Designing a minibinder against a carboxymuconolactone decarboxylase-like protein

The target is a bacterial carboxymuconolactone decarboxylase-like domain-containing protein.

Target sequence: MSDTPDVAYLPDIYLGIRDRYPQVADALDGLGRAGEQAGPLDEREQRLTTLGIAVGALAKGAVRSNVRKALGVGCTAEEIRHVAVLAITTAGFPSAVAAMGWIDDVLAEEA

Starting binder: SEDTISDGEYNALLAEAYKAIDKKIARALKKAEKSGTEKDKAIAAFWQFQKQQLTRLIGVFKNEPGDVAKIVRLFIPWVRA

Modelled complex:
Amino acid sequence: MSDTPDVAYLPDIYLGIRDRYPQVADALDGLGRAGEQAGPLDEREQRLTTLGIAVGALAKGAVRSNVRKALGVGCTAEEIRHVAVLAITTAGFPSAVAAMGWIDDVLAEEA
Amino acid sequence: SEDTISDGEYNALLAEAYKAIDKKIARALKKAEKSGTEKDKAIAAFWQFQKQQLTRLIGVFKNEPGDVAKIVRLFIPWVRA
Repeated sequence: MSDTPDVAYLPDIYLGIRDRYPQVADALDGLGRAGEQAGPLDEREQRLTTLGIAVGALAKGAVRSNVRKALGVGCTAEEIRHVAVLAITTAGFPSAVAAMGWIDDVLAEEA
Repeated sequence: SEDTISDGEYNALLAEAYKAIDKKIARALKKAEKSGTEKDKAIAAFWQFQKQQLTRLIGVFKNEPGDVAKIVRLFIPWVRA
């Protein structure tokens, strides 16, 4: 009981927000699309950039989601792994190694 | 199971990691003090940053010691190289 409540509750609460508040979810999705259109970065540059941000945040779910999105726009496994290598000096070796593991897990699942 | 780590093993692994990074920091700081160069100061800051990020990882994943241990086992030889 004591060793799972905080982590288990947080994902369920956040997942429930999209179902319970679909208008808020739609607005958030709209904001995301606006951000993607706001400047000169192309689709590949955006996916690798957002992957790097997720790595720096130590956000396992966001890293996994952004790896799938990067693959979906034609980024290679080599490019995706390189993002984690860049994190060694920018987010630390522990964060980079954690992200390399999450990246490899997704790449294996998508193969 | 092989994926499970006891509290004693986990604490010993973390202690080994902090011993390794603290030794690295101490060497880098001593070299920076002796040389006075901005390059050596930046190298010392780099290793101090690595320690901060190890501590952050341990805190973020405090309820997942097995996952932390996998990362720490890679960290130690990397620091020592």

All structures and outcomes here are computed predictions that have not been tested by experiment.

1. Would ordering K23A/L74I/P77A give us a better binder than we have now? Prediction: Yes, a better binder. In binder helix 3, Leu74 touches only the target's Val97, whereas Ile74 also reaches Phe93, which the binder's Phe75 lets go. Positions 23 and 77 make no lasting target contact before or after. Isoleucine's branching may suit this hydrophobic patch, but no single swap can be credited. This mutant becomes the parent sequence, the best design so far, on which each new mutant is built.

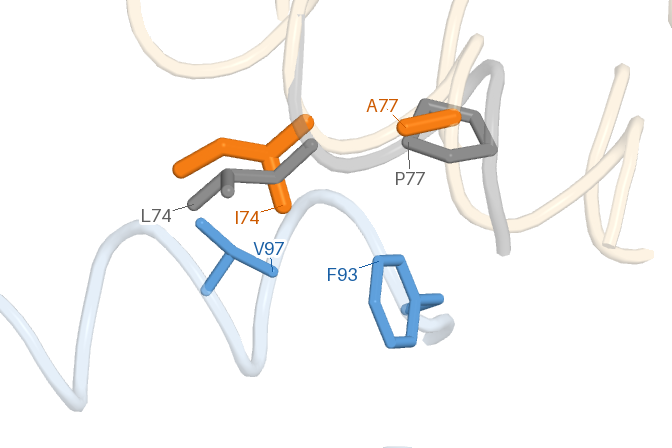
L74I/P77A beside target Phe93 and Val97, with old side chains gray, new ones orange and target residues blue. Throughout, dashed lines are the polar contacts of just the one model drawn; only those that persist from model to model count as bonds in the text.

2. Suppose F49L/Q50F/L57I were introduced. What would happen to binding? Prediction: It would probably weaken greatly. The mutant has no reliable placement on the target. In the parent's helix 2, Phe49 lies against target Thr90 and Ala91, Leu57 meets target Leu58 and Pro94, and Gln50 hydrogen-bonds to the target backbone at Ile88 and Phe93. A phenylalanine side chain cannot form those bonds, which may be part of the cost.

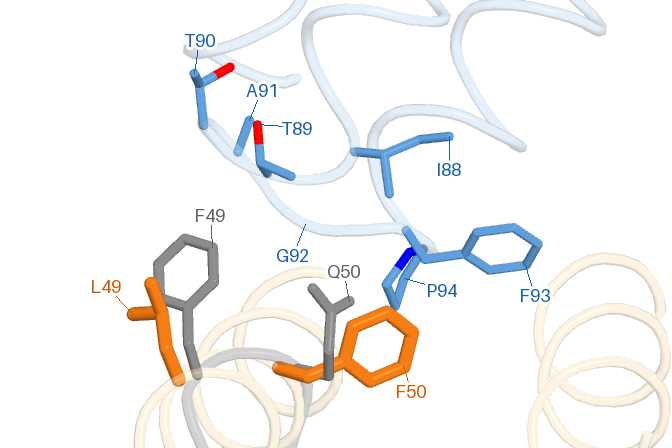
Q50F and F49L overlaid on the parent's pose, beside target residues Ile88 to Pro94.

3. Would F49D/V60F/F75A make this design worse at binding or better? Prediction: Much worse. How it docks becomes uncertain. The swaps replace the ring at 49 with a charge, enlarge the valine that touches target Leu58, and remove a ring from target Pro94. Any of these could spoil the fit.

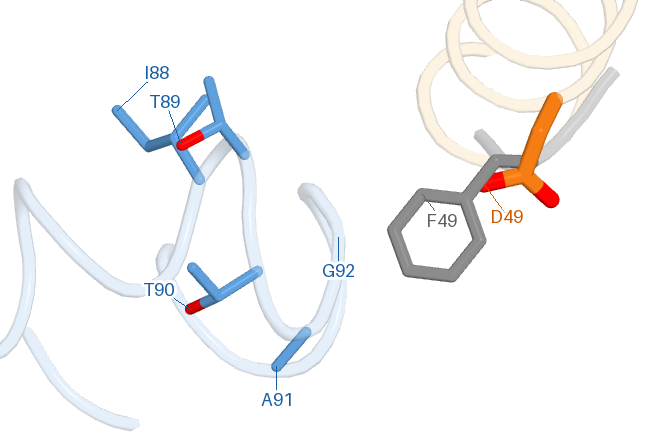
F49D beside target residues Ile88 to Gly92.

4. How is binding affected by Q50F/Q53R/I71V? Prediction: Very negatively. No convincing complex emerges. In the parent sequence, Gln53 rests on target Ala91 and Gly92, and Ile71 on target Pro94, Val97 and Ala98. Arginine adds charge and valine trims the packing surface, though losing Gln50's hydrogen bonds is again a suspect.

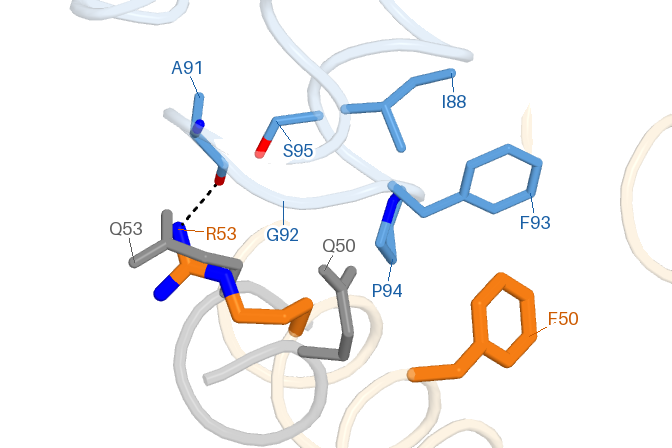
Q53R and Q50F near target Ile88, Ala91, Gly92 and Phe93.

5. What verdict would you give Q53K/W78F? Prediction: Unfavourable; binding goes down sharply. Lys53 keeps glutamine's contacts with target Ala91 and Gly92 and adds Pro94, while Phe78 touches target Phe93 as the tryptophan does. The contacts alone do not explain the drop.

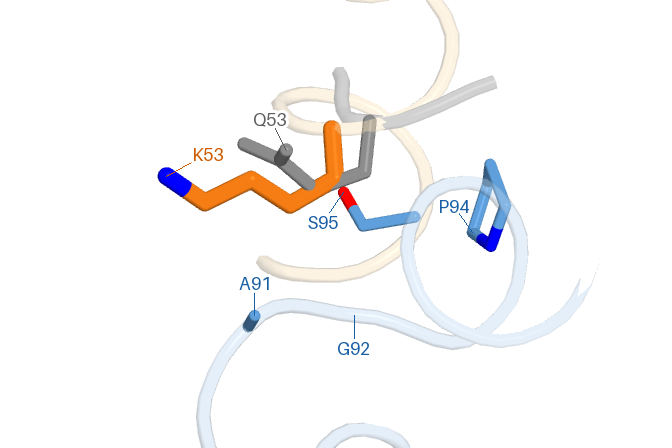
Q53K with target Ala91, Gly92, Pro94 and Ser95.

6. Can the L57K/I74K mutant out-bind the parent sequence? Prediction: No, it falls short. Lys57 still reaches target Leu58 and Pro94, but Lys74 keeps only Val97 and loses Phe93. Elsewhere, binder Gln50 leaves target Gly92, and binder Arg56 loses both its hydrogen bond to the target's Gly56 backbone and its contact with Leu58. Charged side chains seem poorly suited to this nonpolar surface.

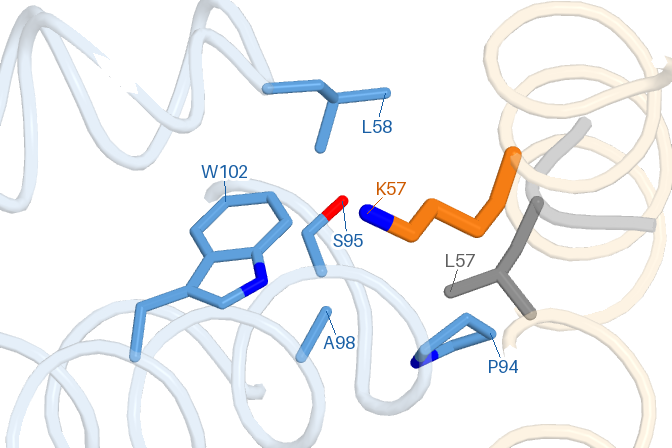
L57K among target Leu58, Pro94, Ala98 and Trp102.

7. Would ordering F49R/L54M give us a better binder? Prediction: No, a far worse one. Its position on the target is unresolved. Arginine puts a charge where Phe49 covers target Thr90 and Ala91, and a more flexible methionine replaces the leucine on target Pro94. Either could be responsible.

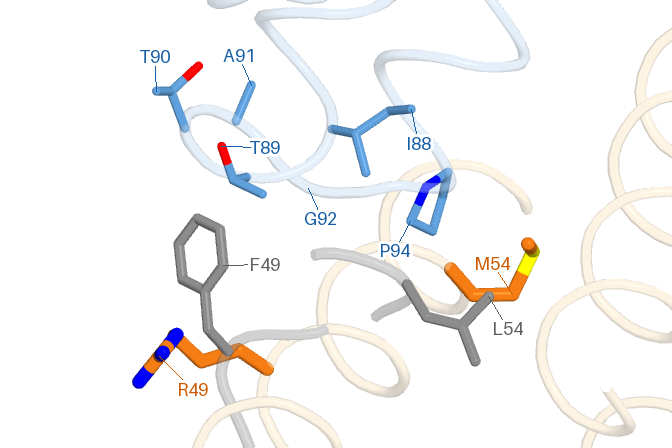
F49R/L54M near target Thr90, Ala91 and Pro94.

8. Suppose Q50W were introduced alone. What would happen to binding? Prediction: It would probably weaken severely. This one swap leaves no dependable bound structure. Glutamine's slim amide can both donate and accept hydrogen bonds, and a bulky indole presumably cannot reproduce its links to the target backbone at Ile88 and Phe93.

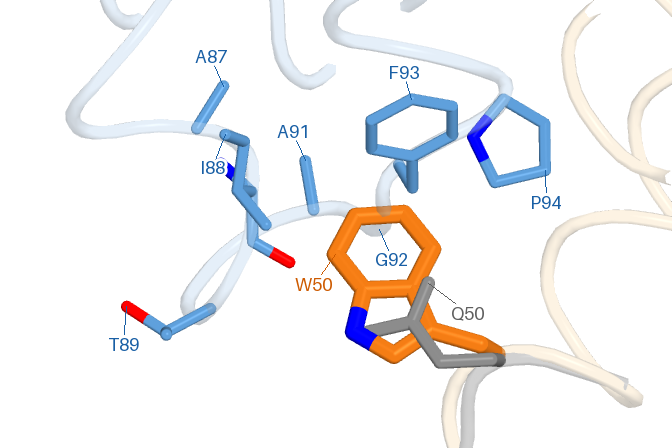
Q50W overlaid on the parent's pose, near target Ile88, Gly92 and Phe93.

9. Would I71T/I74A/W78F make binding worse or better? Prediction: Worse. Thr71 keeps target Pro94 and Val97 but loses Ala98, Ala74 keeps Val97 but loses Phe93, and Phe78 stays on Phe93. Binder Phe61 also leaves target Leu58. New contacts, from binder Gln53 to target Pro94 and binder Phe75 to target Phe93, apparently cannot make up for smaller side chains along helix 3.

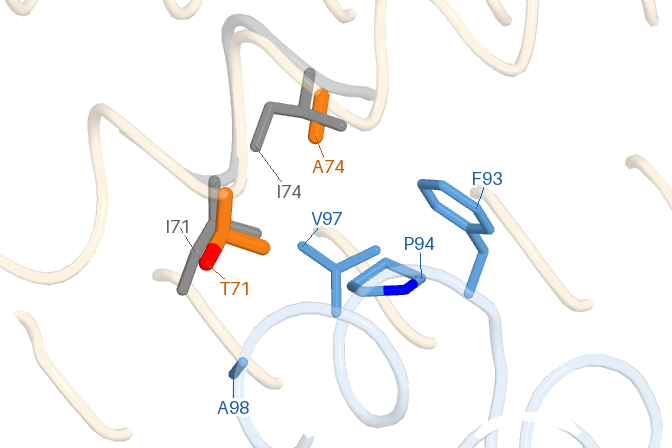
I71T and I74A facing target Phe93, Pro94, Val97 and Ala98.

10. How is binding affected by L54F/F61W? Prediction: Negatively, by a wide margin. The mutant cannot be placed with any certainty. The parent's Leu54 sits on target Pro94, and its Phe61 against target Leu58 and Trp102. Both replacements are hydrophobic but larger, so crowding is a plausible cause.

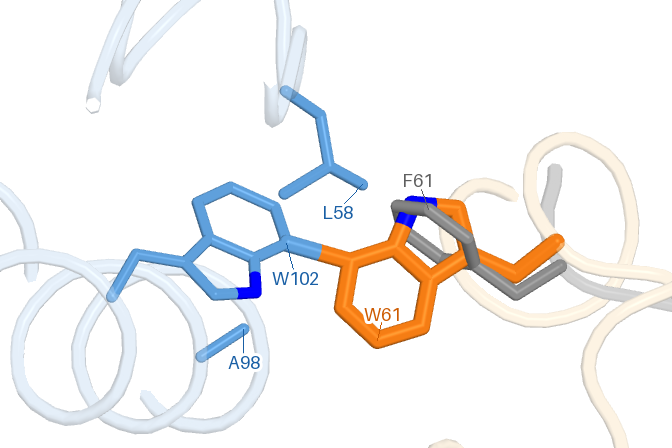
F61W beside target Leu58, Ala98 and Trp102.

11. What verdict would you give I74R/F75H? Prediction: Strongly unfavourable; binding goes down. No clear docking arrangement remains. In the parent sequence, Ile74 and Phe75 together cover target Phe93, Pro94 and Val97, whose nonpolar side chains probably offer little to arginine or histidine.

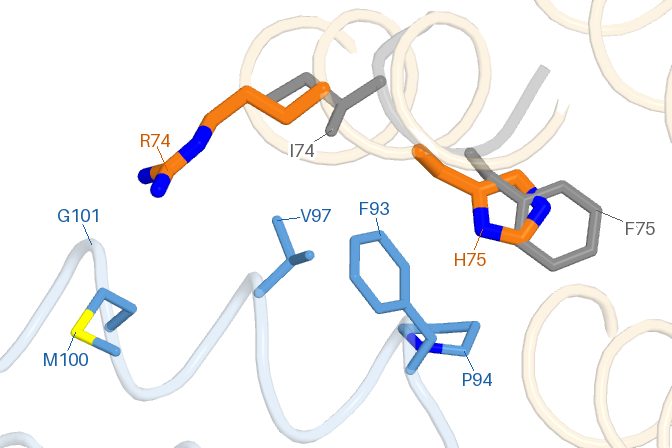
I74R/F75H near target Phe93, Pro94 and Val97.

12. Can the I71Y mutant out-bind the parent sequence? Prediction: No, it falls far short. The bound arrangement is in doubt. Binder Ile71 nestles among target Pro94, Val97 and Ala98, a spot that may be too tight for tyrosine's ring and hydroxyl.

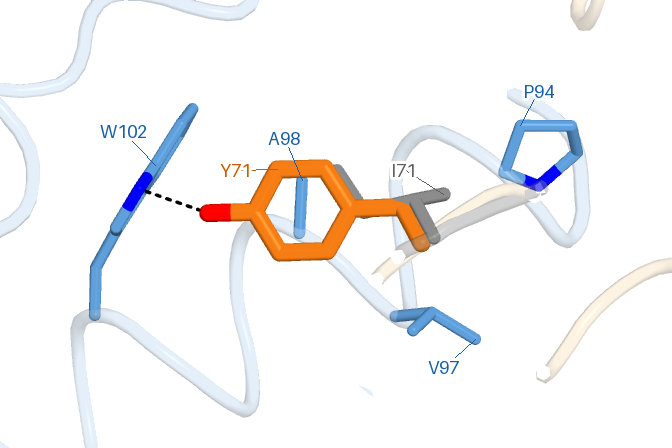
I71Y among target Pro94, Val97, Ala98 and Trp102.

13. Would ordering Q50K/L54K give us a better binder? Prediction: No, a much worse one. It yields no trustworthy complex. A lysine side chain cannot accept a hydrogen bond as Gln50 can, and Lys54 brings charge to where leucine meets target Pro94. Both may contribute.

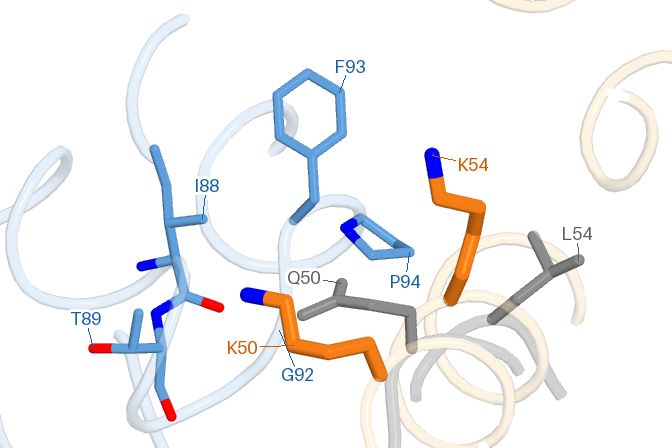
Q50K/L54K overlaid on the parent's pose, near target Ile88, Phe93 and Pro94.

14. Suppose L29K/L57F were introduced. What would happen to binding? Prediction: It would likely improve. Phe57 keeps leucine's contacts with target Leu58 and Pro94 and extends to Ala98. Position 29, in binder helix 1, has no consistent target contact as either residue. Broader packing by the ring is a plausible reason, although neither swap is tested alone. Both pass into the parent sequence.

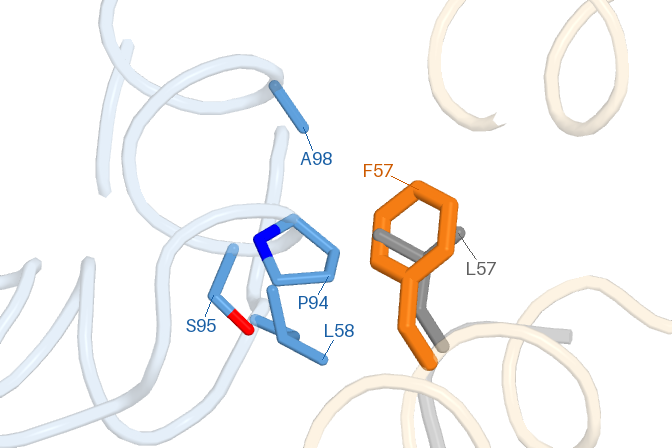
L57F with target Leu58, Pro94, Ser95 and Ala98.

15. Would A23K/F57L/F61K make binding worse or better? Prediction: Far worse. The mutant finds no well-defined seat on the target. Two swaps restore starting residues, one of them removing the ring that reaches target Ala98. The new element is lysine in place of Phe61, which lies against target Leu58 and Trp102, so suspicion falls there without proof.

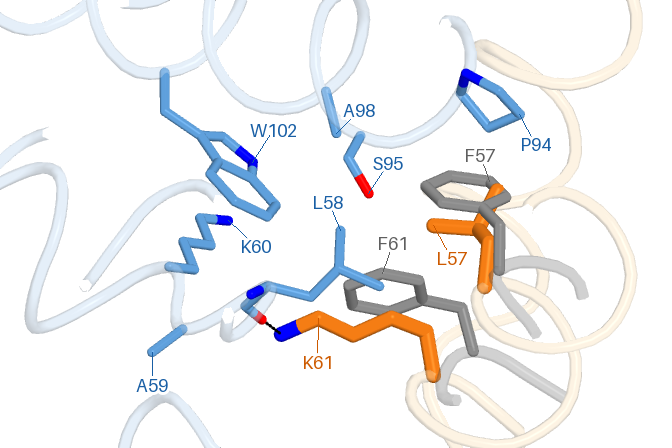
F57L and F61K near target Leu58, Pro94, Ala98 and Trp102.

16. How is binding affected by F49G? Prediction: Very negatively. Phe49 presses against target Thr90 and Ala91, while Gly49 holds no stable contact. The ring's packing therefore appears important, though glycine may also loosen the binder's helix.

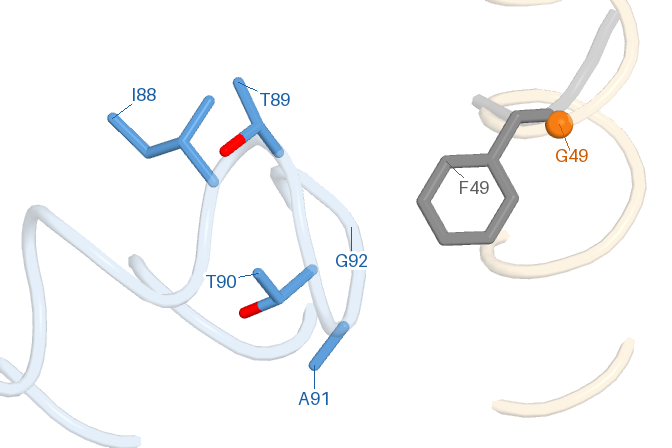
F49G beside target residues Ile88 to Gly92.

17. What verdict would you give D67F? Prediction: Favourable; binding goes up. Asp67, in binder helix 3, has no persistent target contact, whereas Phe67 settles against target Ala98 and Trp102. This lone swap probably helps by extending the hydrophobic interface, and it is kept.

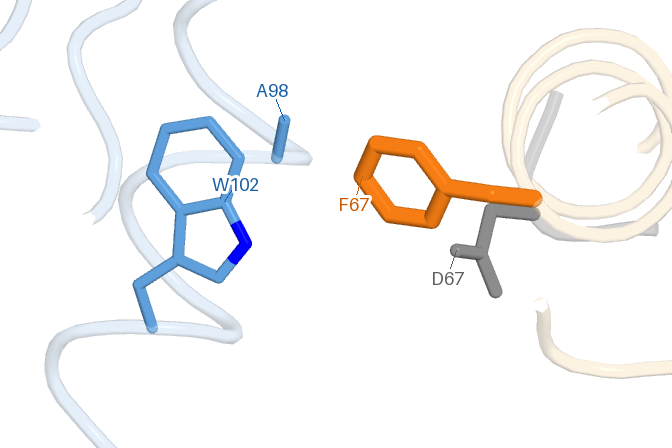
D67F beside target Ala98 and Trp102.

The best design overall is mutant 17, which carries K23A/L29K/L57F/D67F/L74I/P77A. Its interface is modelled with confidence, and it is predicted to bind far better than the starting binder.

Final binder: SEDTISDGEYNALLAEAYKAIDAKIARAKKKAEKSGTEKDKAIAAFWQFQKQQLTRFIGVFKNEPGFVAKIVRIFIAWVRA

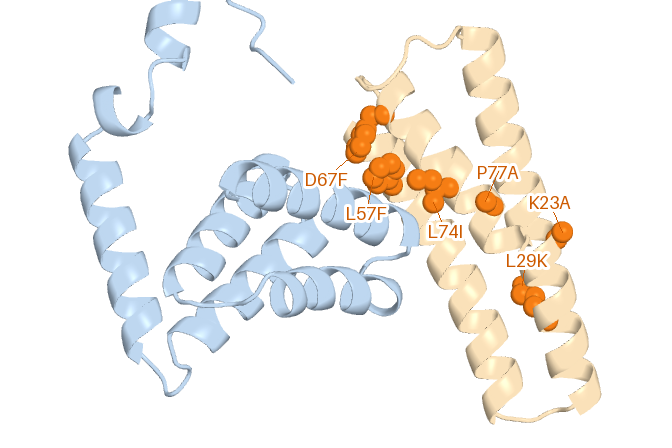
The final complex, with the target pale blue, the binder pale orange and side chains that differ from the start as orange spheres.

So what does this target want from a binder? The predictions favour a largely hydrophobic face on two helices, with polar groups placed to meet the target's backbone. On binder helix 2, they favour a ring at 49 over target Thr90 and Ala91, and glutamine at 50 to bond with target Ile88 and Phe93. Phenylalanines at 57 and 61 together cover target Leu58, Pro94, Ala98 and Trp102. Binder Gln53, Leu54, Arg56 and Val60 complete this face, though none is tested alone.

On binder helix 3, the predictions favour phenylalanine at 67 against target Ala98 and Trp102, and a compact isoleucine at 71. Binder Ile74, Phe75 and Trp78 supply nonpolar cover for target Phe93, Pro94 and Val97.

Single swaps argue most directly against stripping the side chain from 49 or putting a large ring at 50 or 71. Combined swaps also suggest avoiding new charges within the interface and the shrinking of several packing residues at once.